Minibinder variants against V-type ATP synthase subunit F

The target was V-type ATP synthase subunit F from Eubacteriales.

Target sequence: MYKMAVVGDRESILIFKAFGADIFAVDEGETLQNKKLINRLASDGYALILVTEQVAKHLSDVLEHFSRDLLPAISIIPSVEGSFGLAEMMLKKNVERAVGMNIL

Starting binder sequence: SEEEALERATEFLLKAAAEIYQKARANGGSLSLALALRIRVYERILKYLADDRSGEARRLKAQLREDVREWRRQM

Folding the sequences together gives this model.
Amino acid sequence: MYKMAVVGDRESILIFKAFGADIFAVDEGETLQNKKLINRLASDGYALILVTEQVAKHLSDVLEHFSRDLLPAISIIPSVEGSFGLAEMMLKKNVERAVGMNIL
Amino acid sequence: SEEEALERATEFLLKAAAEIYQKARANGGSLSLALALRIRVYERILKYLADDRSGEARRLKAQLREDVREWRRQM
């Protein structure tokens, strides 16, 4: 069974528990701890790791490292906290670009 | 609100599943593995929406089920 993890601020990520994800609430400023967490999740067999944009912006080297492998798949989700309109606009752009074919 | 948060989470999950498939295509990874993961994400969304009778939820569920059927034929 492939596991799913979500890493970020509690308010942005708690909802993913409804879809069976394991929730890892972190402080975006704890960069070393957050890098260690991502590496541990990869080792623990998490196939999909979602990371909020606020946390991900500090972890680009770790995220780039895993980007060349199919698993774990690490995807960045915009945090809706603090900037609803901007986050929503960025999400729509990223979804359209990610699928490449406007199938939404 | 909780409804808005669920809609955004669903969109993010669909995006994440699509990125896995595109990565496998671009980098020569296993497409069957990428599809298996995509199917599991879709199944989690379908399970969560099982009791939602809104027109929007019904249309989304129908589309997700069709995608899962098609991808299973490819595996």

All structures and outcomes here were predicted by computation, and none was tested experimentally.

Step 1. The mutation E2Y replaced a glutamate in the binder's first helix that had no steady contact with the target. Predicted affinity stayed about level, and the starting design was retained. The binder shifted, and Y2 rested against target I15. This hydrophobic contact at the tip of the helix may have been too peripheral to matter.

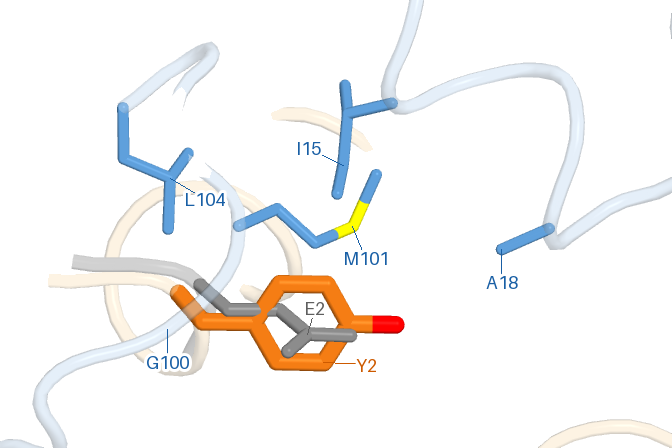
E2Y, with the old side chain in gray, the new one in orange and target residues, including I15 and A18, in blue. Here and below, any dashes link polar atoms that lie close in one sampled model; only those that persist from model to model count as bonds in the text.

Step 2. L13A shortened a binder leucine that sat against target M4, F16 and F19. Predicted affinity fell sharply. The variant had no reliable placement on the target, probably because alanine could not fill the hydrophobic space among those side chains.

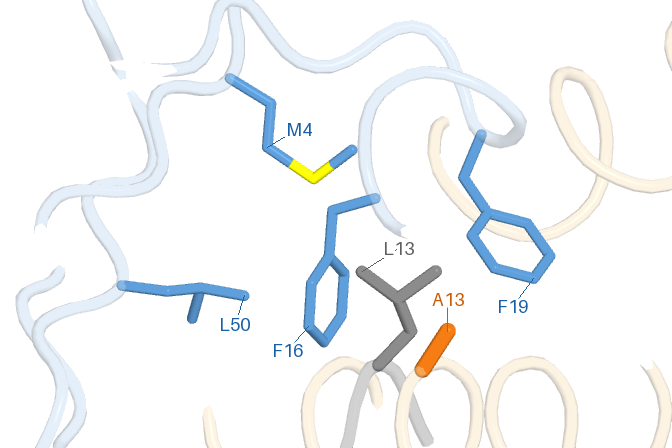
L13A with target M4, F16, F19 and L50.

Step 3. In the binder's second helix, R40Y exchanged an arginine lying against target Y2 for an aromatic residue. A large fall in predicted affinity followed. No dependable pose emerged, and a rigid ring may have been harder to accommodate here than a flexible chain.

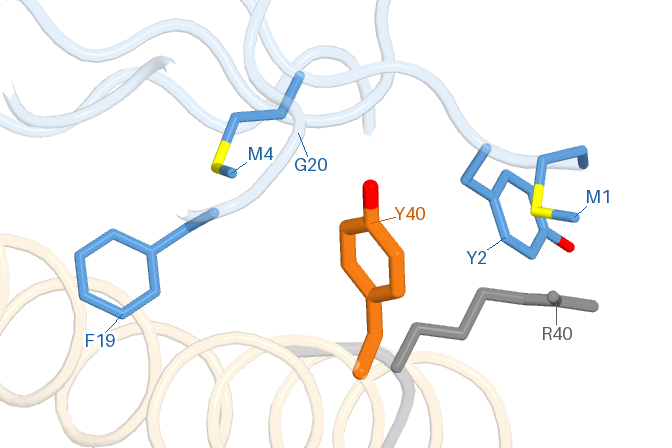
R40Y with target M1, Y2, M4, F19 and G20.

Step 4. R40S put a small polar residue in place of the same arginine beside target Y2. Predicted affinity rose greatly, making this the best design so far. Serine kept the contact with target Y2, binder R44 gained a hydrogen bond to the backbone of target G20, and binder R8 lost contact with target F84. Removing bulk and positive charge one helical turn from R44 may have let that arginine settle against the target. R40S was carried forward.

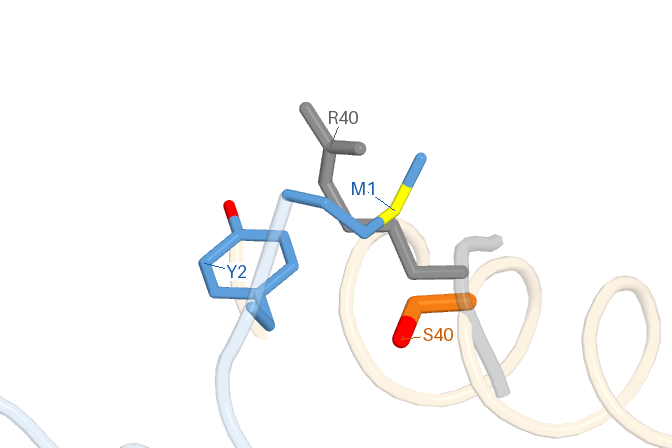
R40S with target M1 and Y2.

Step 5. T10F enlarged a first-helix threonine that only grazed target F19. Relative to the R40S design, predicted affinity fell. Binder F10 did pack against target F19, but binder A5 came away from target I15. The ring may have made its own contact at the expense of the helix's fit.

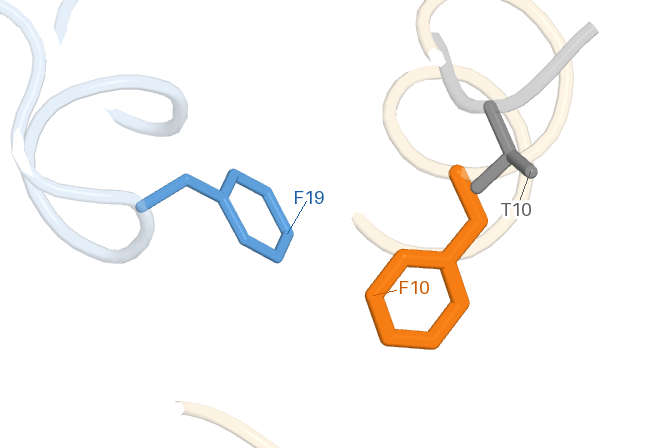
T10F with target F19.

Step 6. I20V trimmed a binder residue touching target A73, while S40M lengthened the one touching target Y2. The pair sent predicted affinity steeply down and left the pose uncertain. Methionine may have brought back unwanted bulk at position 40, though its effect could not be separated from that of the shorter valine.

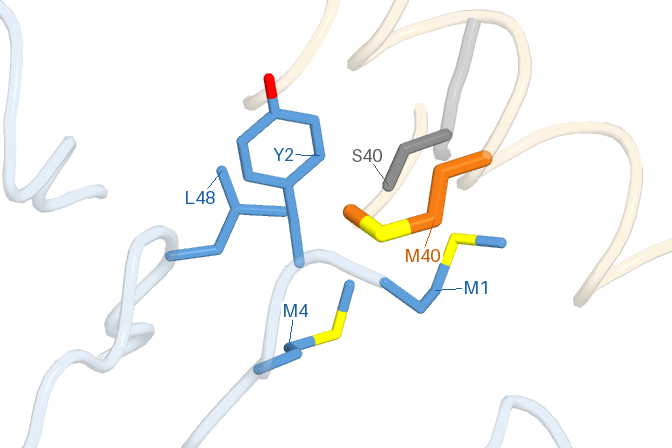
S40M with target M1, Y2, M4 and L48.

Step 7. F12A and Q22R were made together in the first helix. Binder F12 had spread across target F16, L50 and S75 through P78, whereas Q22 had no regular partner. Predicted affinity was essentially unchanged, and neither mutation was kept. In a shifted pose, A12 reached only target F16 and I77. Binder A9 took over from L6 against target I15, binder E11 met target F84, and binder E19 hydrogen-bonded to target S75. These gains may have offset the missing ring.

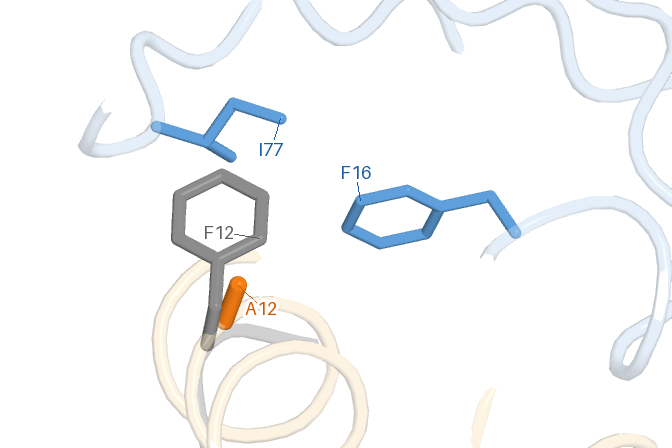
F12A with target F16 and I77.

Step 8. E2R reversed the charge of a binder residue that brushed target I15, and E43D shortened one with no lasting target contact. Predicted affinity fell far below that of the best design so far. The binder could not be placed with confidence, and the sparse original contacts did not explain why.

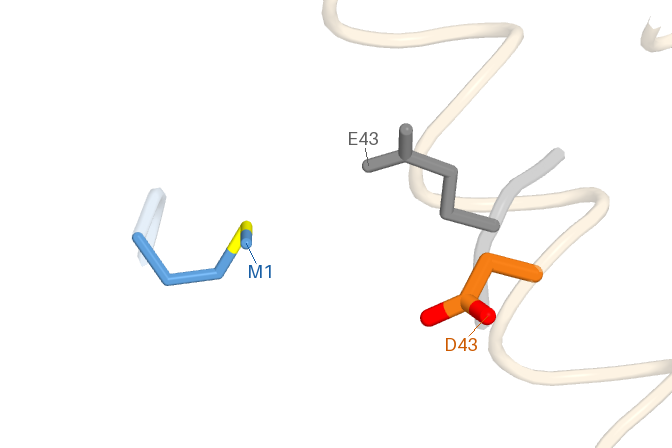
E43D with target M1.

Step 9. T10M altered the binder threonine at the edge of target F19, and Y48Q replaced a second-helix tyrosine resting on target A18 and F19. There was no appreciable change in predicted affinity, so the R40S design stood. Binder M10 packed against target F19 and L86, while Q48 held F19 but lost A18. A gain at one site may have balanced a loss at the other, or both may have mattered little.

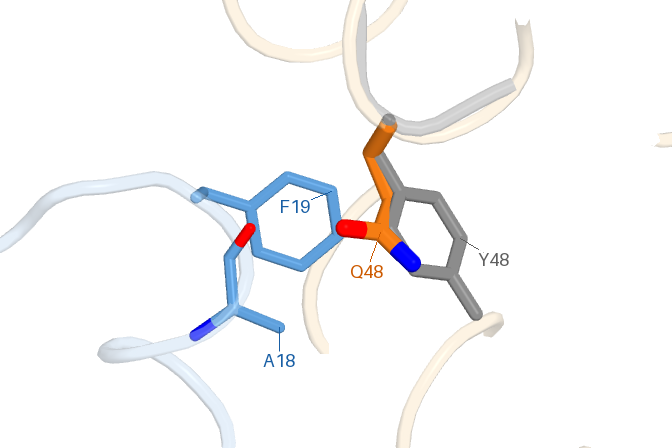
Y48Q with target A18 and F19.

Step 10. K23Y removed a binder lysine that hydrogen-bonded to the backbone of target S67 and D69. Predicted affinity dropped heavily, and no trustworthy pose was found. Tyrosine probably could not reproduce the way lysine's flexible, charged tip reached backbone carbonyls.

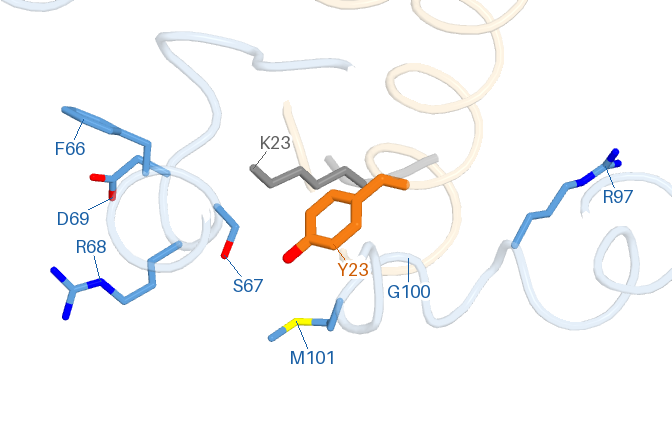
K23Y with target residues including F66, S67, R68 and D69.

Step 11. F12A was paired with R44A. Binder F12 had covered the target patch around F16 and I77, and binder R44 had lain against target M4 while hydrogen-bonding to the backbone of target Y2, F19 and G20. Predicted affinity fell. The pose shifted, leaving A12 on target F16 and I77 and A44 scarcely reaching target F19. Binder A9 replaced A5 against target I15, and binder K15 and E19 gained hydrogen bonds to the target's I76 backbone and S75, respectively. Since F12A had been tolerated in step 7, the lost arginine bonds were the likelier cause, although R44A was not tried alone.

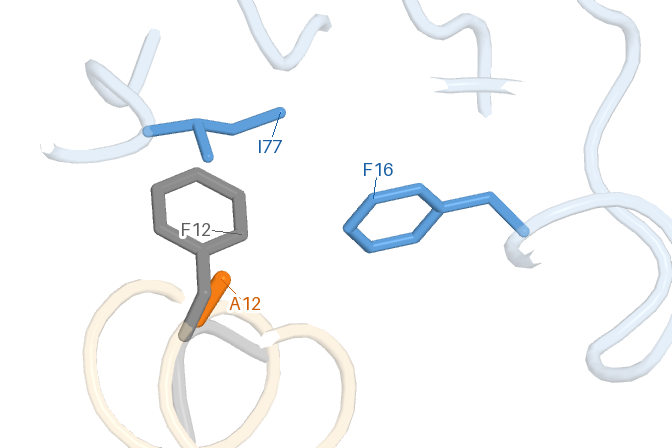
F12A with target F16 and I77.

Step 12. L6I changed the branching of a binder leucine on target I15 and F19, and R44F put a ring in place of the arginine bonded to the target backbone. The result was a steep fall in predicted affinity, with no well-defined complex. A phenylalanine side chain cannot donate those hydrogen bonds, which offered a plausible reason, but isoleucine may also have fitted poorly.

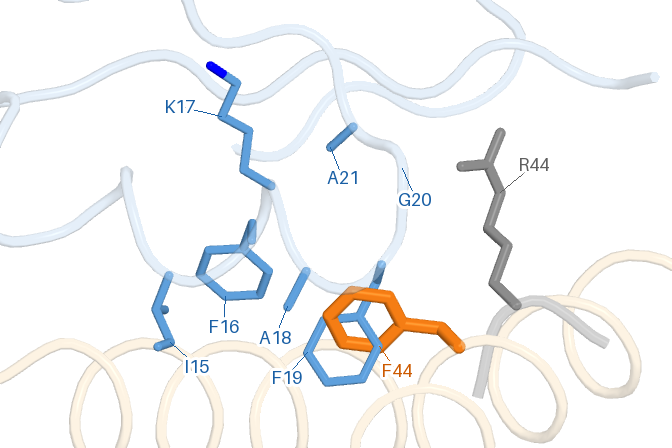
R44F with target I15 through A21.

Step 13. A36V and S40M enlarged two binder residues that both touched target Y2. Predicted affinity fell by a wide margin, and the binding pose was unresolved. Crowding around that tyrosine would agree with steps 3, 4 and 6, though either mutation could have been responsible.

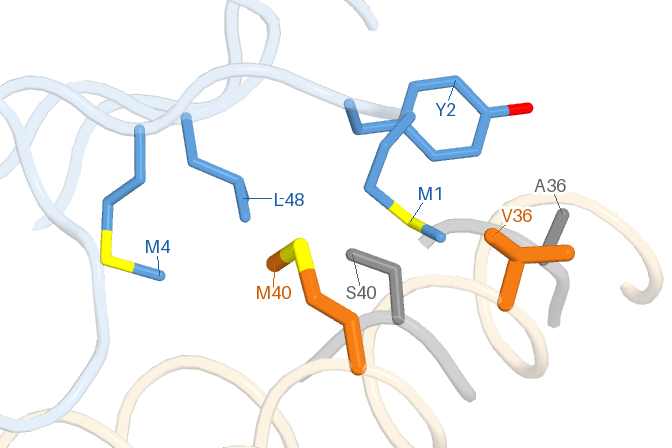
A36V and S40M with target M1, Y2, M4 and L48.

Step 14. E43D shortened the binder glutamate that lacked a steady partner, and Y48F took the hydroxyl off the ring lying on target A18 and F19. Together they lowered predicted affinity severely. No convincing pose remained, and the earlier contacts gave no clear explanation. Aspartate, also introduced in step 8, favors helices less than glutamate and might have unsettled the second helix.

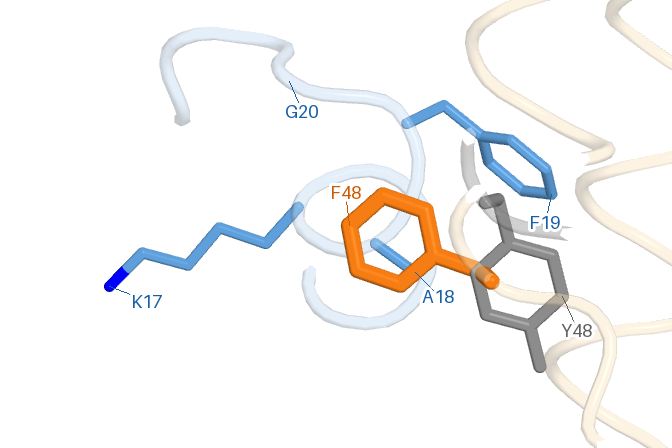
Y48F with target K17, A18, F19 and G20.

Step 15. T10Y placed tyrosine where the binder's threonine lightly touched target F19. Predicted affinity fell sharply, and the variant had no secure placement. Taken with step 5, this suggested that the site accommodated rigid rings less readily than threonine or flexible methionine.

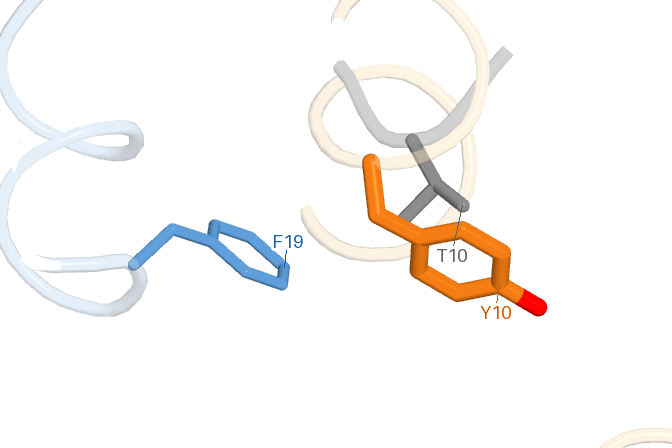
T10Y with target F19.

Step 16. Q22N shortened a binder glutamine that made no persistent target contact. The fall in predicted affinity was large, and the pose became unreliable. Interface contacts did not account for it. Asparagine's low helix propensity might, since helix-friendly arginine had been tolerated here in step 7.

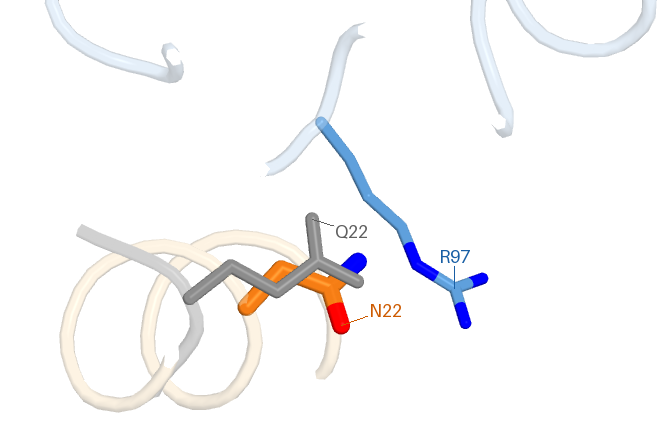
Q22N with target R97.

Step 17. F12I and Y48A replaced two binder rings, the first on target F16, L50 and S75 through P78, the second on target A18 and F19. Predicted affinity rose, and both mutations were kept. I12 retained target F16, I77 and P78, and A48 still touched target F19. Binder A9 gained contact with target I15 and binder E19 hydrogen-bonded to target S75, while binder K23 lost its bond to the target S67 backbone. Smaller hydrophobic side chains may have let the helices seat better, but neither mutation could be credited alone.

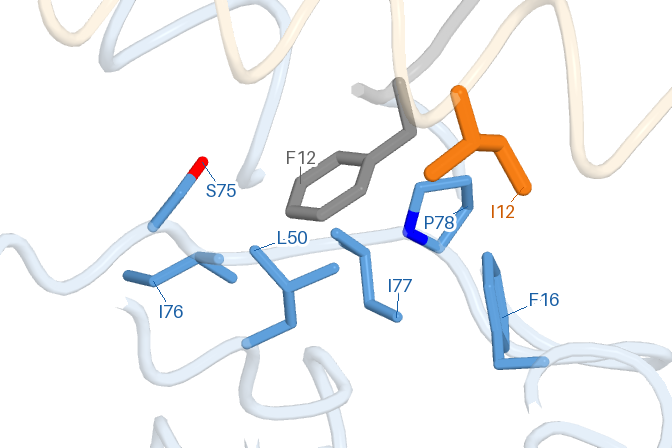
F12I with target F16, L50, S75, I76, I77 and P78.

The best design overall carried F12I, R40S and Y48A. Its predicted affinity was far above that of the start, and its interface was modelled with confidence.

Final binder sequence: SEEEALERATEILLKAAAEIYQKARANGGSLSLALALRISVYERILKALADDRSGEARRLKAQLREDVREWRRQM

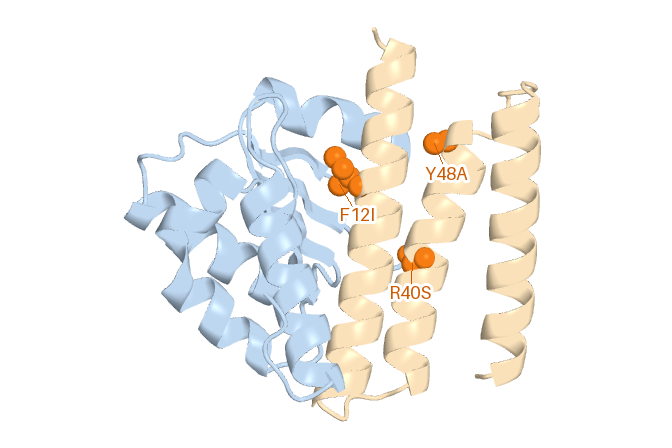
The final complex, with the target in pale blue, the binder in pale orange and side chains that differ from the start as orange spheres.

The predictions favored a binder that covered target M4, I15, F16, F19 and I77 with compact hydrophobic side chains. Binder L13 appeared central, supported by A5, L6, A9, I12, I45 and A48, and rings were not required at positions 12 or 48. Around target Y2, they favored binder L33 and L37 with small residues at 36 and 40, the clearest evidence being for serine at 40. The preferred polar contacts ran from binder R44 to the backbone of target Y2, F19 and G20, from binder E19 to target S75, and from binder R8 to the target S79 backbone.

In the binder, the predictions disfavored alanine at 13, aromatic rings at 10, bulk at 40, tyrosine at 23 and asparagine at 22. Replacing R44 or placing aspartate at 43 also looked unfavorable, though that evidence came only from paired mutations.